# Mutating a minibinder against UPF0179 protein ENL73_00675

A tyrosine sits on a short helical stretch of UPF0179 protein ENL73_00675, from Candidatus Bathyarchaeota archaeon, just past a loop bearing an isoleucine and a leucine. A 63-residue minibinder lays its strands across this patch and the neighboring target strands.

Target sequence: MFRGLNMGKITIIGRNQAKPGYIFLFNQPLTLCFKCKYYKVCMEGLEAGRLYIIKKVLKKSIEDCKIHFNGGKLVEVEEANVKACIHSKEAILEAIMDFHPIECKNILCKNYVKCVPLGLRNGDKCKIIELINKKVTCPLGFPLAFVRLQRLSFHTAQ

Starting binder: MEILYEDDDVKLYIDKKGNYVVIRYEEINENGFVFYQIRVYKYNPETDSFELVQVIFDPKPPQ

Predicted complex (target, then binder):
């Protein structure tokens, strides 16, 4: 039995995006995908709304995918680490925290997508694996740091 | 279409149906890629907030 899956998850990505280090947002499966013969390899084990990073491009190509019209490639993925602004008080390297997006309503702010990032949800448990910038200027005065977060998660059967 | 605010990173406009729409253009450098994200938000007057309605990932390979 693998502990922590050293191979990561397998999925199908479009051939133009099938490169190591590519990061993508996993979307909810389309209705067509539930009856597809590739459903298990394509969709199971991945969670909608999470970011994934391609670790390895496998040799197998999928020519009859219903959503990758230019063809698909099998790839090995892991959940991607997420760069985000957090309150400076929480920004301790290797600390484990509960992630709560900065409550910012200023959608025109240059930092908005760092404060309200993709791939994380309110209440996710995250480890701070990098302090990228210990002090981020916030026009609203929040004391912020820019960090890299690794979500601590267990796969959930859907 | 009426543009209300625009800079290099964001456009706020009124569409043909009268909706307030924000488009954010983001450039993220990661793993030797330049990731260009387009995020589209639409104003919901019921909640007085902009809600994300679309995300487009269109990465640029390293040179």
């Amino acid at each position: 039995m693998f502990r922590g899956l050293n191979m990561g998850k397998i999925t199908i990505i479009g051939r133009n995006q099938a490169k190591p280090g590519y990061i993508f947002l996993f979307n909810q499966p389309l209705t067509l995908c539930f009856k597809c013969k590739y459903y298990k390899v394509c969709m199971e084990g991945l969670e909608a709304g999470r970011l994934y990073i391609i670790k390895k491009v496998l040799k197998k190509s999928i020519e009859d995918c219903k959503i990758h019209f230019n063809g698909g490639k099998l790839v090995e993925v892991e959940e991607a680490n997420v760069k985000a602004c957090i309150h400076s008080k929480e920004a301790i390297l290797e600390a484990i925290m509960d992630f709560h997006p900065i409550e910012c309503k200023n959608i025109l702010c240059k930092n908005y997508v760092k404060c309200v990032p993709l791939g994380l949800r309110n209440g996710d448990k995250c480890k701070i694996i990098e302090l990228i910038n210990k002090k981020v200027t916030c026009p609203l005065g929040f004391p912020l740091a820019f960090v890299r977060l690794q979500r601590l998660s267990f796969h959930t059967a859907q | 279409m009426e543009i209300l605010y625009e800079d290099d990173d964001v456009k706020l406009y009124i569409d043909k149906k009268g909706n307030y729409v924000v488009i954010r253009y983001e450039e993220i450098n990661e793993n030797g890629f330049v990731f260009y994200q387009i995020r589209v938000y639409k104003y919901n007057p019921e909640t007085d907030s902009f809600e994300l309605v679309q995300v487009i990932f269109d990465p640029k390979p390293p040179q």

Every structure and binding change here is computed by a model, and none is measured. Mutations are always in the binder, and each variant is built on and compared with the running best.

## E30Q and Q37E

Loop residue E30 touches target I23 and forms salt bridges with K83 and R148, while Q37 on strand 4 grazes target L118. What if they trade side chains?

Predicted binding is about the same. Q30 gives up the bridges and meets target G21, E37 rests on L118, and binder R39 gains hydrogen bonds to the target backbone, perhaps offsetting the loss. The starting design stays.

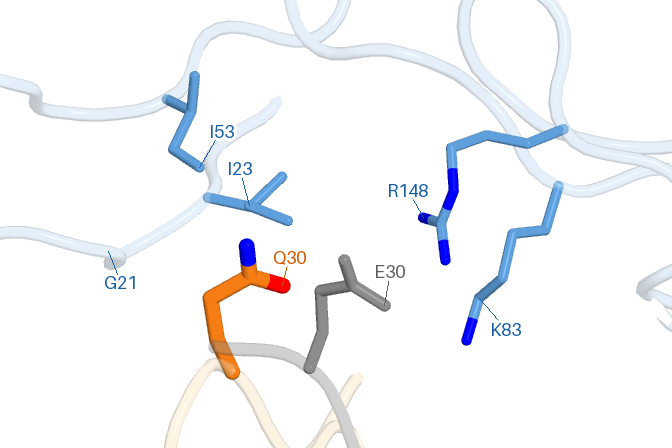
E30Q near target G21, I23, K83 and R148, with the old side chain gray, the new one orange and target residues blue. The close-ups each come from a single predicted structure, whose polar contacts are dashed; the text follows the consensus of the predictions, so the two can differ.

## N31F

Loop residue N31 hydrogen-bonds to the backbone of target G21. How does a phenylalanine fare there?

Predicted binding is far stronger, making this the running best. F31 lies against target I53, a hydrophobic pairing that plausibly outweighs the hydrogen bond. The whole binder also shifts, and its D9 forms a salt bridge with target K114, so the benefit may not be purely local.

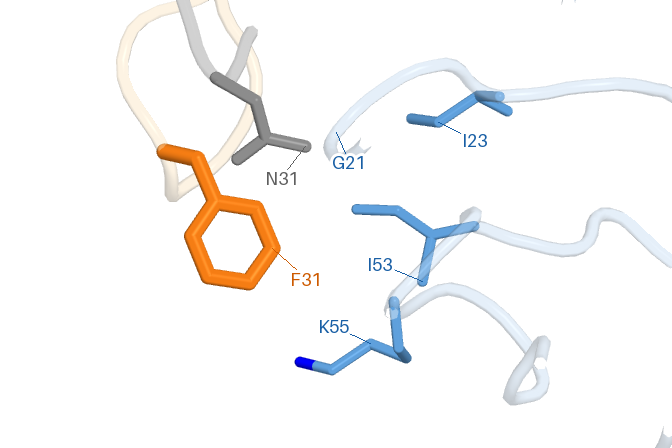
N31F beside target G21, I23, I53 and K55.

## F33Q, F50W, F57I and P59H

F33 on strand 4 touches target P20 and Y22. On strand 5, F50 meets target I107 and F57 meets L51 and L118, while loop residue P59 touches target Y22. What comes of changing all four?

The variant ranks better and becomes the running best. Q33 makes little contact, W50 keeps target I107, and I57 moves to target I23. H59 touches target Y22 and hydrogen-bonds to the I23 backbone. Proline cannot donate such a bond, so this may help, though no mutation is isolated.

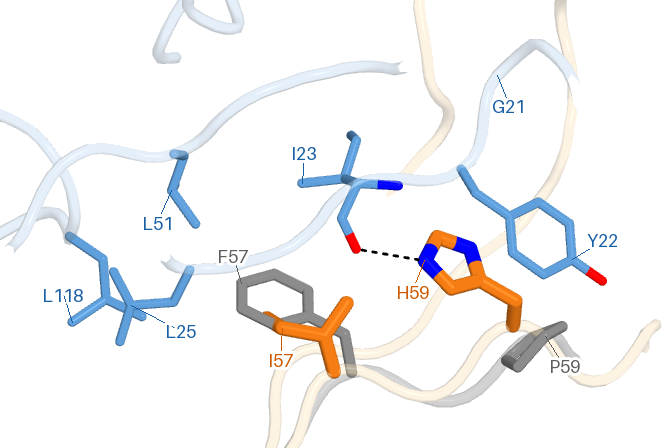
F57I and P59H with target Y22, I23, L51 and L118.

## Y5F

Y5 on strand 1 leans on target K110. Does its hydroxyl matter?

Predicted affinity hardly moves, and Y5 stays. F5 spreads over target L108, C109 and K110, suggesting that either ring serves.

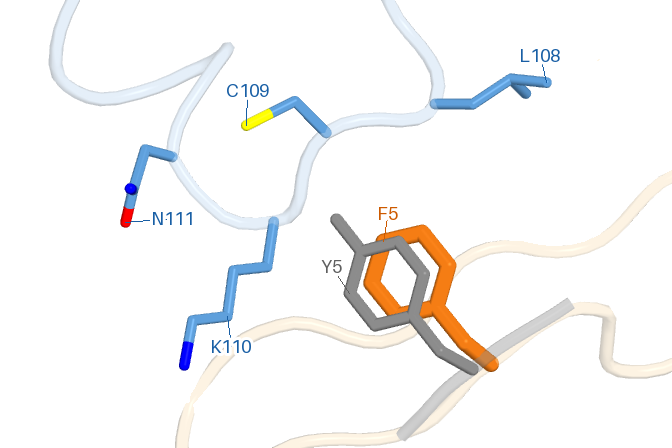
Y5F beside target L108, C109 and K110.

## Y5T, D7Y, E30W and F31Y

Y5 touches target K110, with which loop residue D7 forms a salt bridge. E30 now meets target I53 and pairs with K55, and F31 covers target P20 and G21. What do a threonine and three new aromatics do?

The variant ranks far worse and is dropped. The model cannot place it reliably, so there are no contacts to explain why.

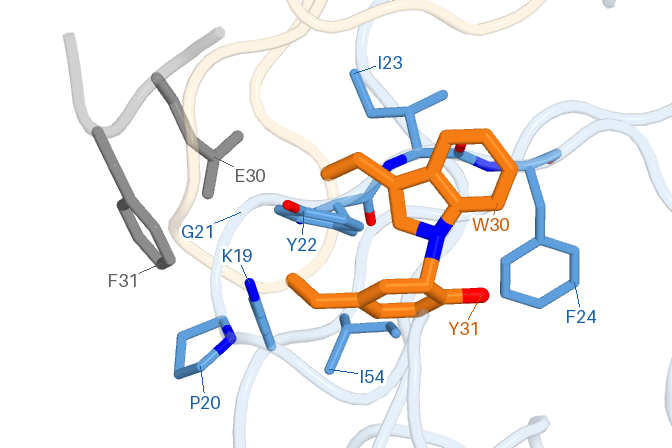
F31Y and E30W, laid onto the earlier design's pose, near target P20, G21, Y22 and I23.

## Y25E, Q37V, W50Q and H59W

Y25 on strand 3 covers target V113 and K114, Q37 touches L118, W50 touches I107, and H59 bonds to the target I23 backbone. How does replacing them together turn out?

Predicted binding is much weaker, and the set is discarded. E25 keeps only target V113, V37 scarcely reaches L118, and Q50 stays on I107. W59 meets target K19, G21 and Y22 without the hydrogen bond. Losing that bond and the rings at 25 and 50 may all contribute.

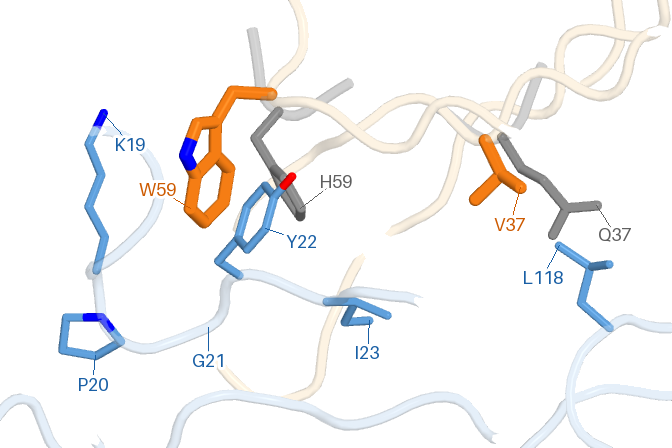
H59W and Q37V with target K19, G21, Y22 and L118.

## D7E

D7 pairs with target K110. What does a longer acid change?

The ranking is essentially level, so D7 remains. E7 touches the lysine without a salt bridge, which suggests that the bridge is worth little.

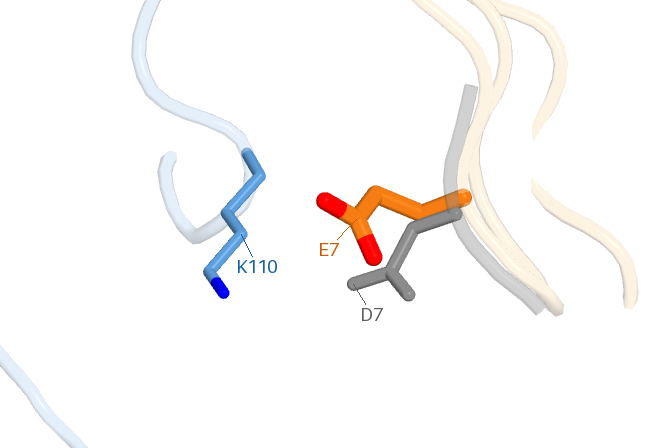
D7E next to target K110.

## L12W, I28D, E30Q and Y41I

L12 on strand 2 touches target L108, and I28 on strand 3 grazes K83. E30 meets target I53 and K55, while Y41 on strand 4 spans I107 and Y112. What happens when all four change?

The combination is computed to be strongly unfavorable and is dropped. Yet W12 adds target K110, D28 bridges to K83 and R148, and Q30 hydrogen-bonds to E78 and N81. I41 trades target Y112 for L108, and the salt bridges to target K55 and K114 vanish. These losses may outweigh the new polar contacts, which must pay for shedding water.

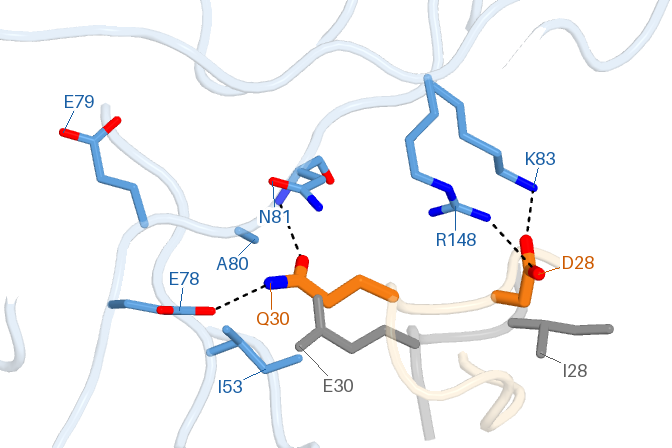
E30Q and I28D among target E78, N81, K83 and R148.

## Y5K and R39M

Y5 rests on target K110. R39 on strand 4 lies along target V113 and L118 and hydrogen-bonds to the V113 and V116 backbone. How do lysine and methionine compare?

Predicted affinity is about equal, and neither is kept. K5 makes only faint contact, while M39 loses the bonds but still touches target V113 and L118. A long, flexible chain may supply much of what position 39 needs.

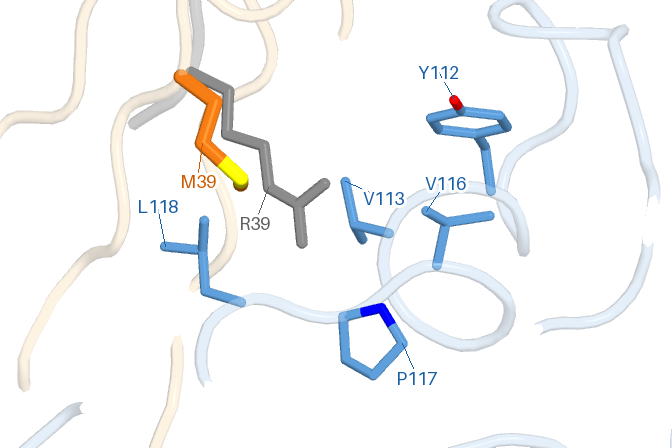
R39M with target V113, V116 and L118.

## Q37I

Q37 sits against target L118. What if it becomes purely hydrophobic?

There is no real change in predicted binding, and Q37 stays. I37 touches the same leucine, and any benefit may be cancelled by lost salt bridges to target K110 and K114.

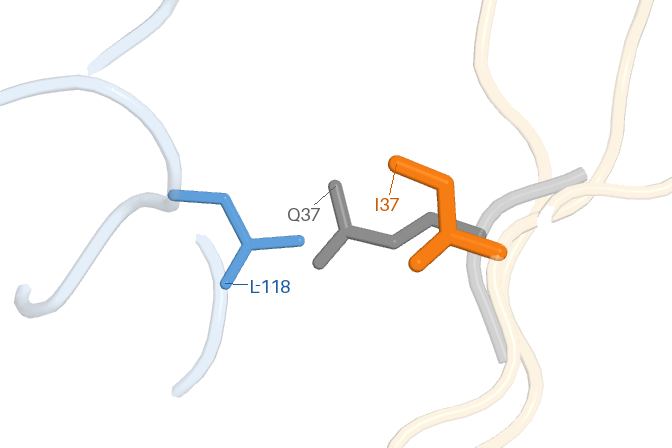
Q37I against target L118.

## Y5F, D7V, F35Y and Y41Q

Y5 and D7 engage target K110, F35 on strand 4 touches target I23, and Y41 spans I107 and Y112. Where does this set land?

It ranks alongside the running best without replacing it. F5, V7 and Y35 keep their neighbors. Q41 loses target Y112, but the binder's own I23 picks up both I107 and Y112, possibly compensating.

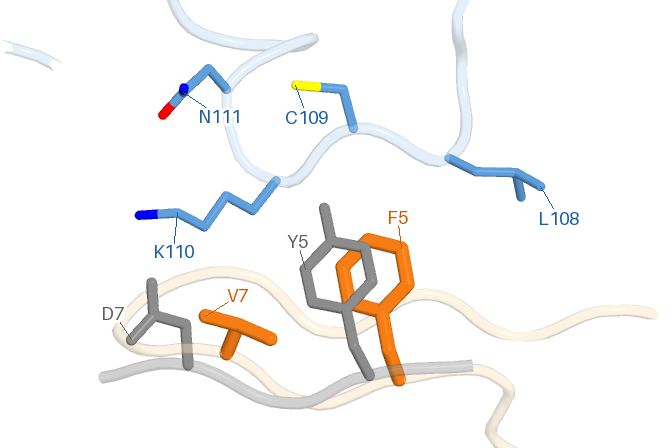
Y5F and D7V near target L108, C109 and K110.

## L12V, E27R, I28Q and F31M

L12 touches target L108, and F31 covers P20 and G21. On strand 3, E27 forms a salt bridge with target K83, which I28 brushes. What is the effect of mutating these four?

Predicted affinity is lower, so the set is left behind. V12 hardly reaches target L108 and R27 loses the bridge, while Q28 and M31 keep the earlier contacts. A positive charge near target K83 and thinner contact with L108 are plausible causes.

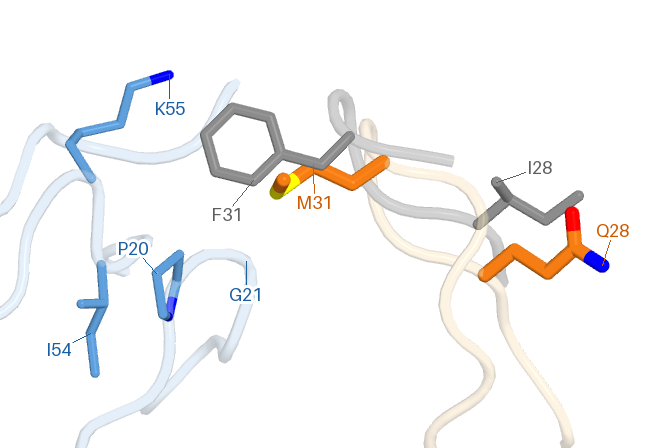
F31M and I28Q with target P20, G21, I54 and K55.

## E30Y and R39Y

E30 pairs with target K55, and R39 bonds to the target backbone at V113 and V116. What if both become tyrosine?

The pair ranks far worse and is not kept. No dependable binding arrangement emerges, leaving the cause unresolved.

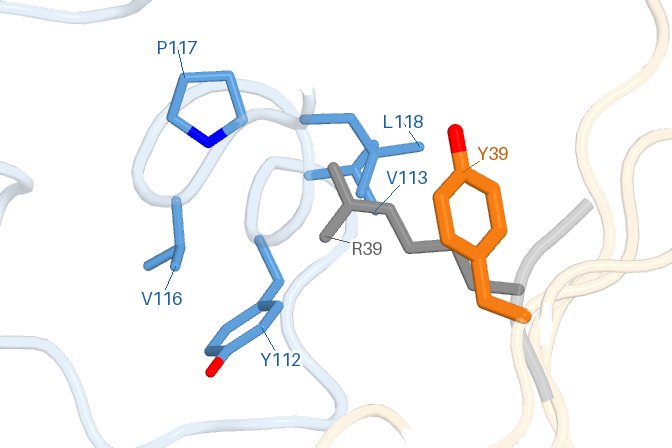
R39Y near target Y112, V113, V116 and L118.

## L12Q and K60E

L12 rests on target L108, while loop residue K60 has no lasting target contact. How do glutamine and glutamate do?

They are predicted to stabilize the complex, and both join the running best. Q12 still touches target L108 and adds hydrogen bonds to the L108 and C109 backbone. Those bonds are the likelier explanation, although E60, also without a steady partner, could act through overall charge.

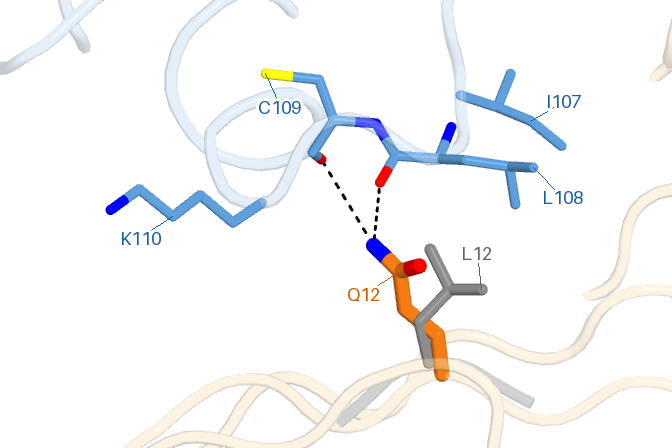
L12Q beside target I107, L108, C109 and K110.

## E30D, Q33L, Q37M and R39F

E30 meets target I53 and K55, Q33 skims P20 and G21, Q37 touches L118, and R39 bonds to the target backbone. What follows from a shorter acid and a greasier strand 4?

Predicted binding is weaker, and the running best stands. L33 gains contact with target G21 and Y22, and M37 and F39 stay on L118, though the backbone bonds go. D30 loses its partners, suggesting that aspartate is too short.

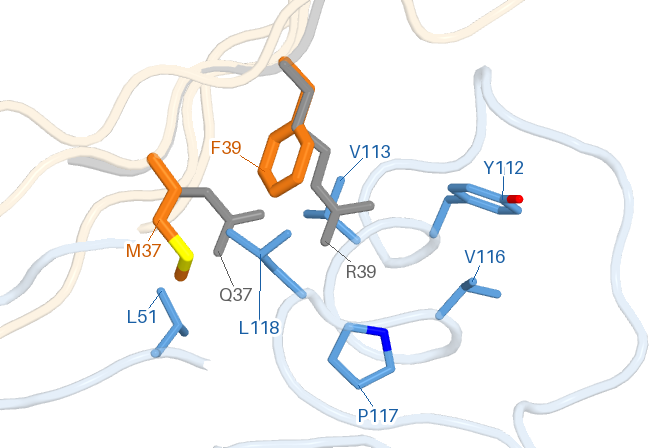
R39F and Q37M with target V113, V116 and L118.

## I23S, E27L, E30G and Q33V

Binder I23 on strand 3 touches target V113. E27 and E30 pair with target K83 and K55, and Q33 skims P20 and G21. How does the complex respond to these four mutations?

They are predicted to destabilize it and are dropped. L27 finds target V113 and V33 finds G21, but S23 and G30 make scant contact. Salt bridges to target K55, K83 and K114 all disappear, which probably contributes.

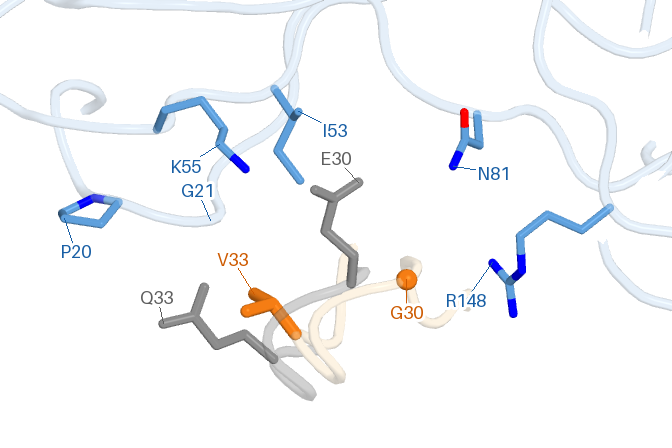
E30G and Q33V near target G21, I53, K55 and R148.

## Y25K

Y25 lies across target V113 and K114. What does lysine do in its place?

It ranks worse, so Y25 stays. K25 keeps only target V113. The ring likely covers this helix better, and a positive charge may be unwelcome beside target K114.

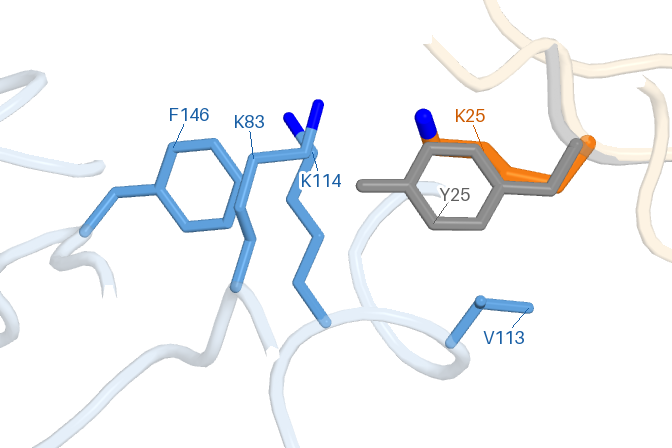
Y25K among target K83, V113, K114 and F146.

## V21K

V21 on strand 3 sits against target I107 and L108. How does lysine fare here?

Predicted affinity is far lower, and V21 is retained. K21 touches target L108 but loses I107. Putting a charge against this hydrophobic pair is probably costly.

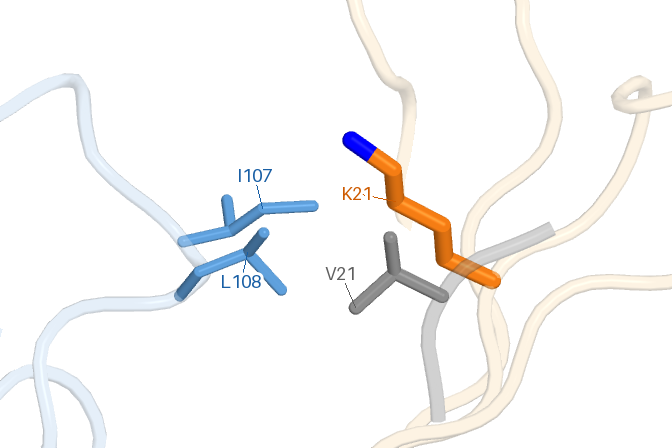
V21K against target I107 and L108.

## R39V, W50T, I57W and H59L

R39 and H59 hydrogen-bond to the target backbone, W50 touches target I107, and I57 contacts target I23 and L51. What results from replacing all four?

The variant ranks much worse and is discarded. Its placement is too uncertain to trace the loss to any contact.

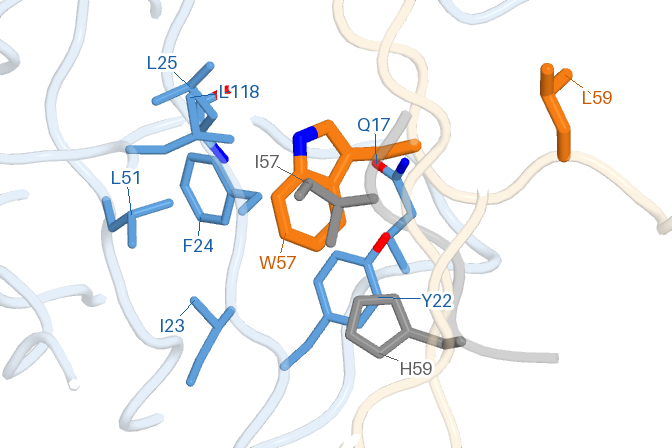
I57W and H59L near target Y22, I23, L25 and L51.

## What this target wants

The overall best carries L12Q, N31F, F33Q, F50W, F57I, P59H and K60E. It ranks far better than the start, with a confidently predicted interface.

Final binder: MEILYEDDDVKQYIDKKGNYVVIRYEEINEFGQVFYQIRVYKYNPETDSWELVQVIIDHEPPQ

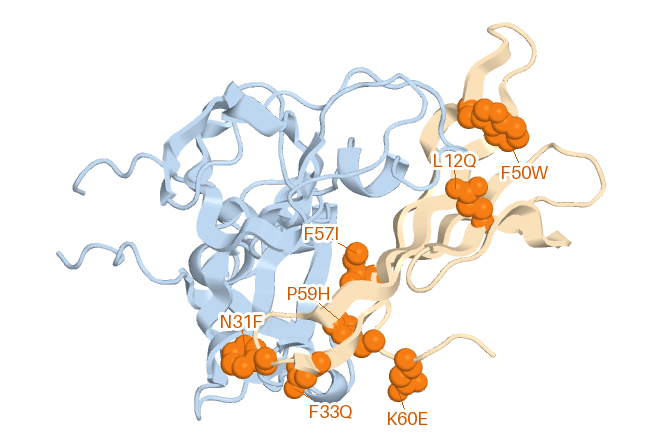
The final complex, with the target pale blue, the binder pale orange and side chains that differ from the start as orange spheres.

The clearest lessons come from single mutations. The predictions favor phenylalanine at binder position 31, by target P20, G21 and I53; a compact hydrophobic residue at 21, against I107 and L108; and tyrosine at 25, over V113 and K114.

Grouped mutations give softer support for glutamine at 12 and histidine at 59, both bonding to the target backbone, and for glutamates at 27 and 30, facing target K83 and K55. Position 39 accepts flexible arginine or methionine, while 5, 7 and 37 tolerate several side chains.

The predictions disfavor lysine at 21 or 25, and every combination with an aromatic at 30 or 39 ranks worse. Overall, they favor a binder that covers the target's hydrophobic patches, offers hydrogen bonds to its exposed backbone and keeps acids within reach of its K55, K83 and K114.